The target is the acyl carrier protein from Rathayibacter, in a sequence that may be one domain of it: MMTSATEIFSALVGRAGELLAEKGEAWATEDVPTIHTSLRDLRLDSMEQVELISDLEVQFRVEIDDHRMREARTVGDVCNAIAGETKNSDPVREDF
The starting design is a nanobody, numbered, like the target, sequentially along its chain: EVQLVESGGGLVQAGGSLRLSCVASGITLINSLNAWYRQPPGNERDWVATIPKDNTYYADSVKGRFTVSRDNAKNTLYLQMNSLEPEDTATYYCWDNSANIWGQGTLVTVSS

Modelled complex:
Amino acid sequence: MMTSATEIFSALVGRAGELLAEKGEAWATEDVPTIHTSLRDLRLDSMEQVELISDLEVQFRVEIDDHRMREARTVGDVCNAIAGETKNSDPVREDF
Amino acid sequence: EVQLVESGGGLVQAGGSLRLSCVASGITLINSLNAWYRQPPGNERDWVATIPKDNTYYADSVKGRFTVSRDNAKNTLYLQMNSLEPEDTATYYCWDNSANIWGQGTLVTVSS
């Protein structure tokens, strides 16, 4: 499977958006995520963040190192970690 | 190149129904999370509904009255609005997460 940086970003934002929607929430227009968005600003609690990461690991068939995950701060950091584990795509490079 | 175009807005009396469409080009909606938002006159843009793969989610103010759906063959997102109230008056926008783009909006005016 060939995995692009755009595909990883879309999956992350899509799953995060679904987790918000499950609790009746959504990002304001100005808060729609970019690769620079802090993971904390996704408005997911810690259990939801674990669920997000787990779901991405299943989707892309990767295991993100726990140490690297603890150091990740932005959406882009997670996308880059996934891209590095797939070895088939470029890192996330820019905003949409 | 990549574009979302809303249509179906207009003037409708309270209690009426209206169906909005959002046609995508340059992207395929089937693999995306899509949402409808609305901006009432003089207010901020508020969330209305989200459709990931098979599930649908709604803001409390529209539950039971609005239905979001997607026709993958037509690459089109829909919002069916029933039992419309004057408070539903707004410009309605569709959003696609994969390209992080918005449509231009379609105005819905609900008169009493």
Every structure here is a computed model, and every ranking is a judgement drawn from those models and not from a binding measurement.

### N55H with Y57H

The first mutant carries two substitutions in CDR2, the nanobody's second binding loop: N55H and Y57H. It ranks worse than the parent, the best design so far, which stays in place. In the parent, the binder's Tyr57 hydrogen-bonds to the target's Glu18 and packs against Glu18, Ala21 and Glu22, while Asn55 only grazes Glu18. With both histidines, the model no longer settles on a dependable pose. Histidine is smaller than tyrosine and lacks its phenol, so it may replace that mixed contact poorly, but the pair leaves the blame undivided.

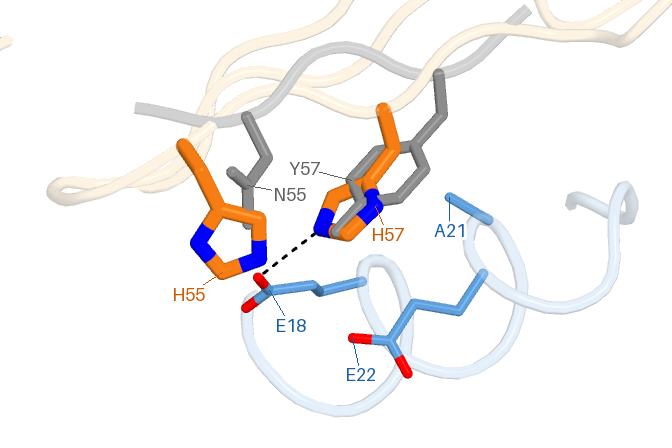
Y57H and N55H near target residues Glu18, Ala21 and Glu22, with the old side chains in gray, the new ones in orange and the target in blue. Here and below, any dashes link polar atoms that lie close in one sampled model; the text counts only contacts that most of the models share.

### Y57W with N97Q

This mutant joins Y57W in CDR2 to N97Q in CDR3, the third binding loop. It ranks worse, and the parent is kept. The parent's Asn97 side chain hydrogen-bonds to the backbone of the target's Ser10, at the other end of the interface from Tyr57. Neither contact can be read with confidence in the mutant. Tryptophan keeps an aromatic ring but is bulkier than tyrosine and has no hydroxyl; glutamine keeps the amide of asparagine on a longer chain. Either change could plausibly disturb the fit.

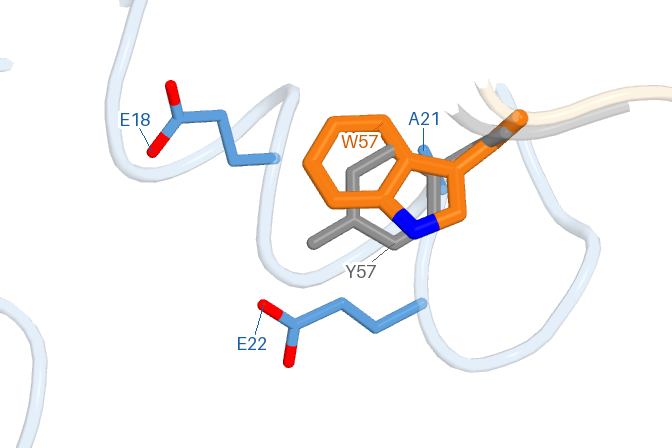
Y57W beside target residues Glu18, Ala21 and Glu22.

### S98D with N100W

Two CDR3 substitutions come together here, S98D and N100W, and the mutant ranks worse than the parent, which is retained. Neither original residue does much: Ser98 lightly touches the target's Ser10, and Asn100 brushes Val32 and Pro33. The loss therefore cannot be put down to a strong contact disappearing. More likely, a new charge at 98 or a much larger side chain at 100 is hard to accommodate, since the predicted complex becomes uncertain.

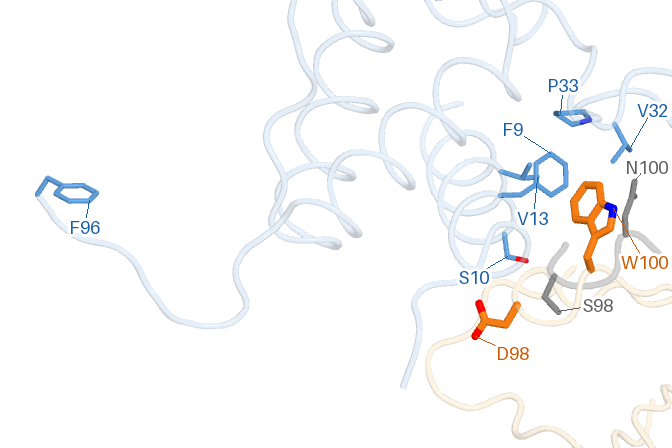
N100W and S98D near target residues Phe9, Ser10, Val13, Val32, Pro33 and Phe96.

### N97H with S98Y

N97H and S98Y enlarge two neighbouring CDR3 side chains. The mutant ranks level with the parent, so the parent is not replaced. His97 keeps the hydrogen bond to the backbone of Ser10 and adds packing on the target's Val13 and Gly14, while Tyr98 turns Ser98's light touch on Ser10 into real packing. The extra contact brings no predicted gain, perhaps because burying larger, partly polar side chains has costs of its own.

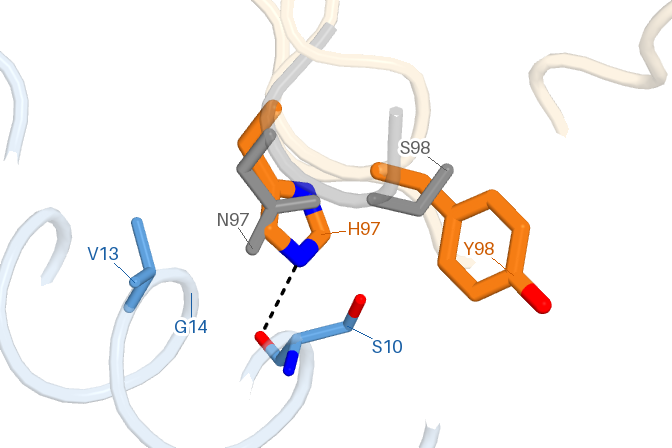
N97H and S98Y near target residues Ser10, Val13 and Gly14.

### Y57V with N97S

Position 57 changes again, now as Y57V, alongside N97S. This mutant ranks worse and is set aside. Valine has neither an aromatic ring nor a polar group, so it cannot hydrogen-bond to Glu18 as the parent's Tyr57 does, and it offers less surface to Ala21 and Glu22. Serine is polar but shorter than asparagine, and may not reach the Ser10 backbone. The modelled pose is unreliable, and the two effects remain tangled.

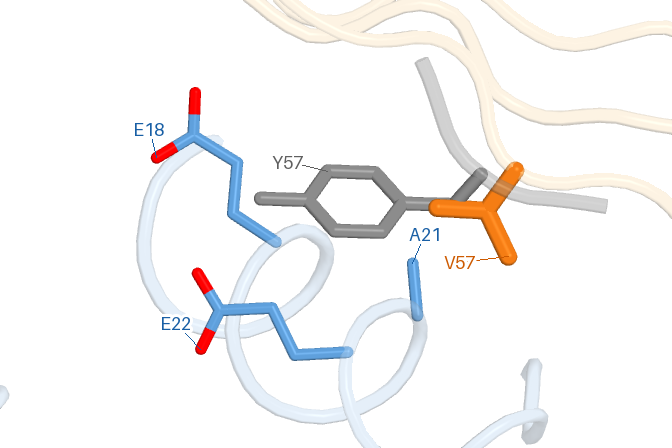
Y57V beside target residues Glu18, Ala21 and Glu22.

### L33E with S98T

L33E falls in CDR1, the first binding loop, and S98T in CDR3. Together they rank worse, leaving the parent unchanged. Leu33 packs against the target's Gly14, Gly17 and Glu18. Glutamate there would put a negative charge close to Glu18, and repulsion is a reasonable explanation for the loss of a trustworthy pose. Threonine is a modest change at a lightly used position, though this mutant alone cannot clear it.

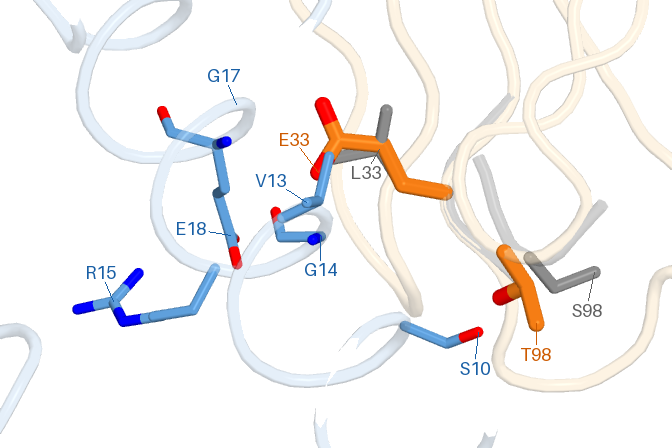
L33E and S98T, laid onto the earlier design's pose, near target residues Ser10, Val13, Gly14, Arg15, Gly17 and Glu18.

### N97G with N100D

N97G and N100D both alter CDR3, and the mutant ranks worse than the parent, which remains the reference. Glycine has no side chain, so the hydrogen bond that Asn97 makes to the backbone of Ser10 has nothing to replace it. Aspartate at 100 adds a charge where Asn100 only skims Val32 and Pro33, a largely nonpolar spot. Either may contribute; with no firm pose, the model does not say which matters more.

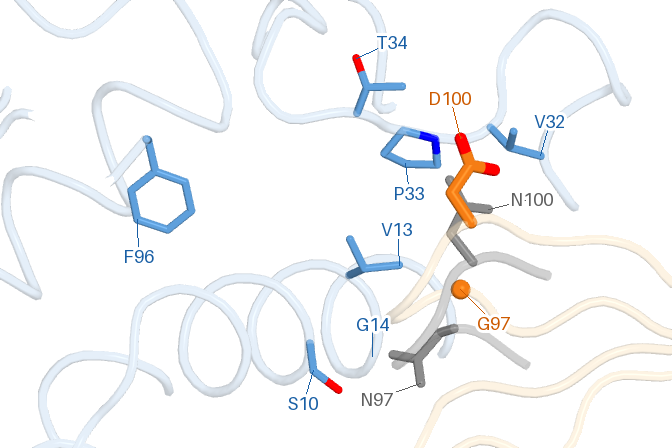
N97G and N100D near target residues Ser10, Val13, Gly14, Val32, Pro33, Thr34 and Phe96.

### L33G with Y57F

This mutant combines L33G in CDR1 with Y57F in CDR2. It ranks worse, and the parent stands. L33G strips away the side chain that packs on Gly14, Gly17 and Glu18. Y57F is subtler: it keeps the ring and removes only the hydroxyl, and with it the means to hydrogen-bond to Glu18. Both losses are plausible causes of the uncertain pose, but they arrive together.

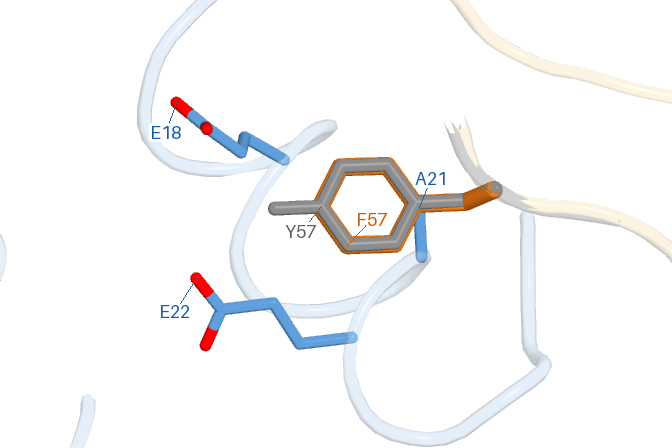
Y57F, laid onto the earlier design's pose, beside target residues Glu18, Ala21 and Glu22.

### P52F with N55R

P52F and N55R both sit in CDR2, facing the helix that carries Glu18. The mutant ranks better and becomes the new parent. Where Pro52 packed only on Glu18, Phe52 reaches Gly14 as well. Arg55 replaces a faint touch with a salt bridge to Glu18, despite lying near the target's Arg15, which has the same charge. Added aromatic surface and a matched charge probably both help, though their shares are not separated.

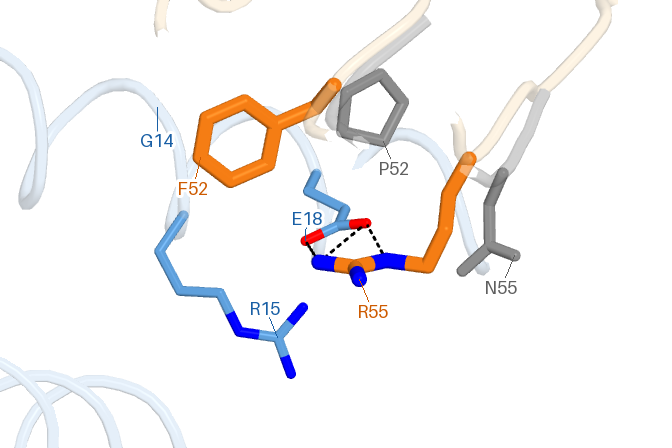
P52F and N55R near target residues Gly14, Arg15 and Glu18.

### F52L with Y57F

Starting from the new parent, F52L and Y57F each make a modest-looking cut. The mutant ranks far worse and is dropped. Leucine is still hydrophobic but lacks the flat ring that Phe52 lays on Gly14 and Glu18, and phenylalanine at 57 again gives up the hydroxyl that bonds to Glu18. The predicted interface loses its definition, consistent with both residues supporting the same stretch of helix.

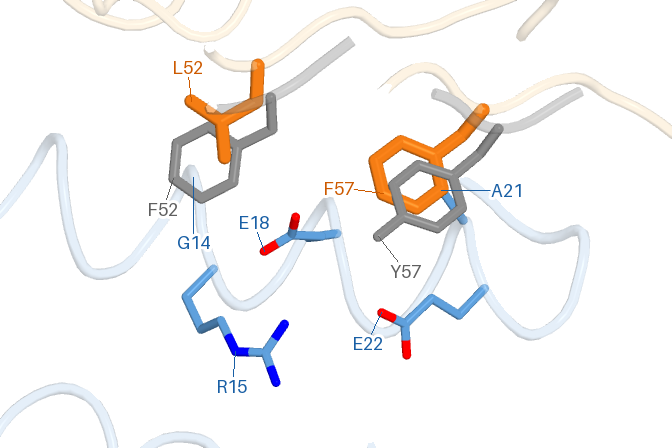
Y57F and F52L near target residues Gly14, Arg15, Glu18, Ala21 and Glu22.

### L33Y with W95M

L33Y in CDR1 is paired with W95M in CDR3. This mutant ranks far better and takes over as the parent. Tyr33 packs on Gly14 and Gly17, though no longer on Glu18; Met95 keeps Val32 but gives up Trp27. Other contacts shift too: Phe52 now also packs on Arg15, Asn97 moves its hydrogen bond from the backbone of Ser10 to that of Val13 and packs there, and Thr50 loses Ala21. An aromatic ring may suit the glycine surface, but the gain could equally come from the wider resettling.

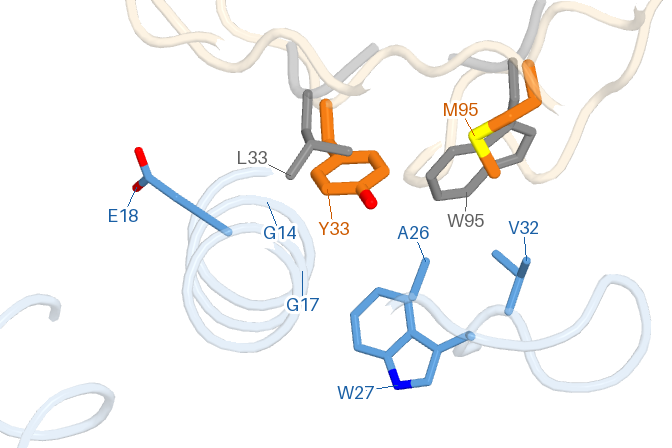
L33Y and W95M near target residues Gly14, Gly17, Glu18, Ala26, Trp27 and Val32.

### F52L with R55A

F52L returns, this time with R55A, so both substitutions fall on CDR2 positions facing Glu18. The mutant ranks far worse, and the parent is kept. Alanine cannot form the salt bridge that Arg55 makes with Glu18, and leucine gives up the aromatic face that packs on Gly14, Arg15 and Glu18. The pose is no longer dependable, a result that fits a need for both charge and ring without proving either alone.

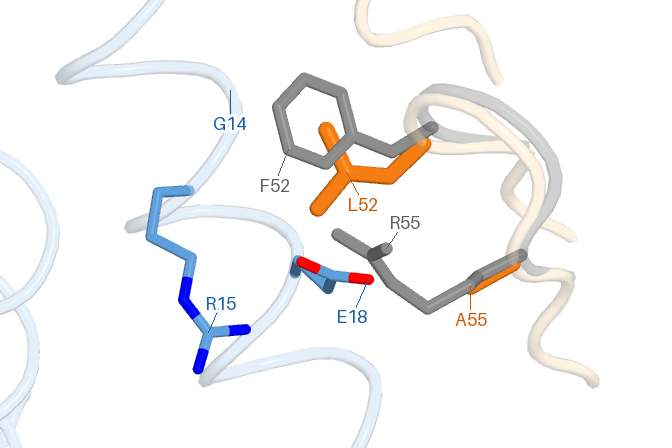
F52L and R55A, laid onto the earlier design's pose, near target residues Gly14, Arg15 and Glu18.

### K53Y with S98A

K53Y in CDR2 and S98A in CDR3 make up this mutant, which ranks better and becomes the parent. The contacts hardly explain why. Tyr53, like Lys53, only just meets the target's Gln59, and Ala98 packs on Phe9 and Ser10 as Ser98 did. One elsewhere shifts: Arg55 no longer sits close to Arg15. Losing a hydroxyl beside Phe9 may also suit that nonpolar neighbour, but this is tentative.

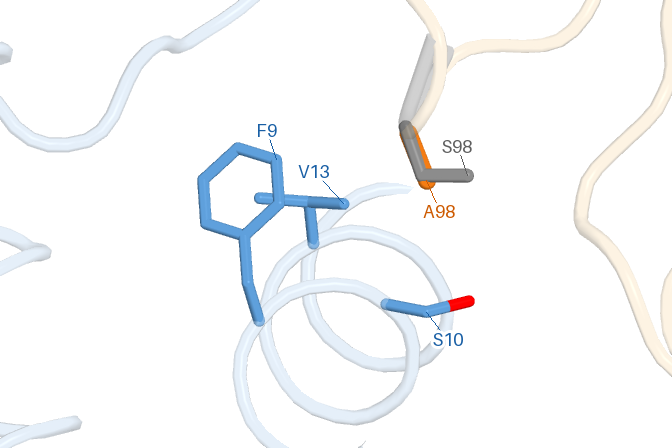
S98A near target residues Phe9, Ser10 and Val13.

### Y33L with F52K

Y33L restores the starting residue in CDR1, while F52K puts a charge in CDR2. The mutant ranks far worse, so the parent holds. Leu33 served adequately in earlier parents, which casts some suspicion on F52K: lysine lacks the ring of Phe52 and carries the same charge as nearby Arg15. Still, Tyr33's packing on Gly14 and Gly17 is disturbed at the same time, and the pose is too uncertain to divide the effect.

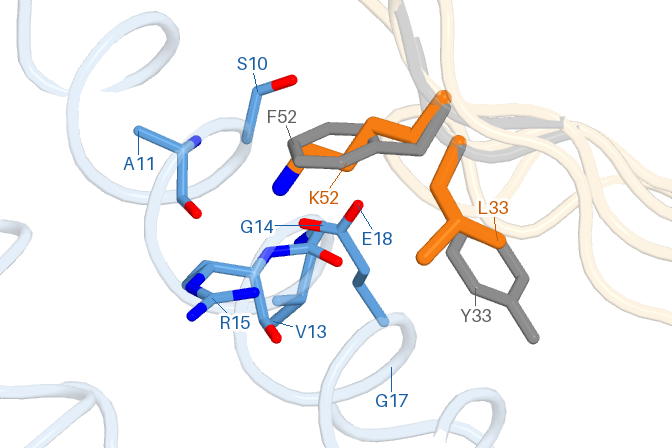
Y33L and F52K, laid onto the earlier design's pose, near target residues Ser10, Ala11, Val13, Gly14, Arg15, Gly17 and Glu18.

### Y33R with Y57M

Y33R and Y57M each replace a tyrosine at the interface, and the mutant ranks far worse than the parent, which carries on. Arginine swaps the ring over Gly14 and Gly17 for a long, charged chain. Methionine can still offer hydrophobic surface at 57, but not a hydroxyl for Glu18. The model finds no settled arrangement, and either loss could be responsible.

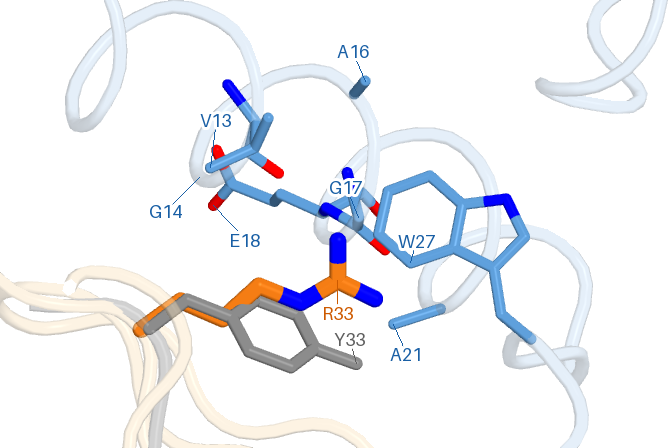
Y33R, laid onto the earlier design's pose, near target residues Val13, Gly14, Ala16, Gly17, Glu18, Ala21 and Trp27.

### F52K with N97W

F52K appears again, now beside N97W in CDR3. The mutant ranks far worse, and the parent remains. Asn97 hydrogen-bonds to the backbone of Val13 and packs on that residue; tryptophan is much larger and lacks the amide, so it probably cannot take the same place. Lysine again gives up the aromatic packing on Gly14, Arg15 and Glu18. No reliable pose remains to apportion the damage.

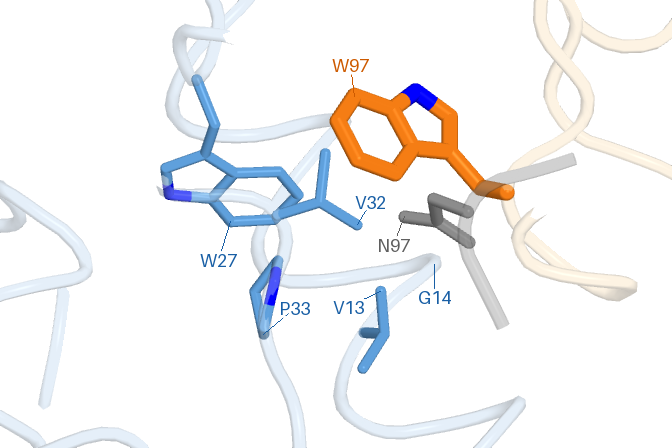
N97W near target residues Val13, Gly14, Trp27, Val32 and Pro33.

### The design that results

The best-ranked design is the K53Y and S98A mutant, which also carries P52F, N55R, L33Y and W95M. It ranks far better than the starting design, with a confidently predicted interface: EVQLVESGGGLVQAGGSLRLSCVASGITLINSYNAWYRQPPGNERDWVATIFYDRTYYADSVKGRFTVSRDNAKNTLYLQMNSLEPEDTATYYCMDNAANIWGQGTLVTVSS

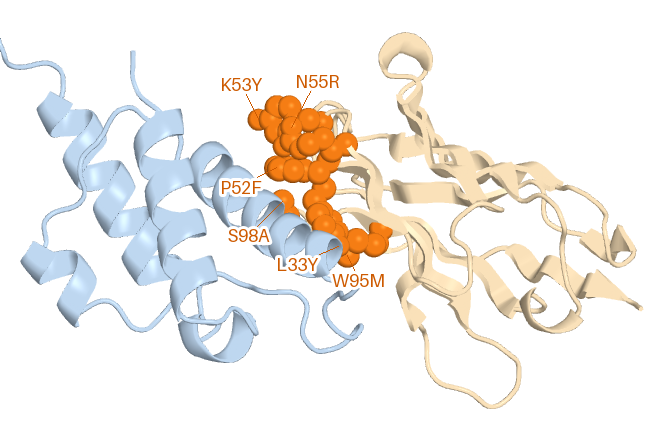
The whole final complex, with the target in pale blue, the binder in pale orange and the side chains that differ from the start as orange spheres.

### What this target wants from a binder

The predictions favor a binder that grips the target's helical stretch from Phe9 to Glu22 and also reaches the loop around Trp27 and Val32. Glu18 is the polar anchor. Tyrosine at 57 suits it by combining a hydrogen bond with packing on Ala21 and Glu22; histidine, tryptophan, valine, phenylalanine and methionine all rank worse there, though always with a second substitution. Arginine at 55 adds a salt bridge to the same glutamate.

Around Gly14, aromatic side chains look best: phenylalanine at 52, with leucine and lysine disfavored in their pairings, and tyrosine at 33, where leucine is workable but glutamate, glycine and arginine fare poorly in combination. At 97, a side chain that hydrogen-bonds to the helix backbone seems useful. Asparagine does this and histidine holds level, while glutamine, serine, glycine and tryptophan all sit in losing pairs.

Small, uncharged alanine is acceptable at 98 and methionine at 95, though neither is proven to be the source of a gain. At 100, both aspartate and tryptophan accompany losses, so asparagine is the safer choice. The framework contacts, Tyr37 to the Trp27 backbone, Trp47 on Ala21 through Ala26, and Arg45 and Trp102 on Thr29, persist throughout the successful designs but are never tested. Above all, the predictions advise against negative charge facing Glu18, positive charge at 52 near Arg15, and trimming the tyrosine at 57.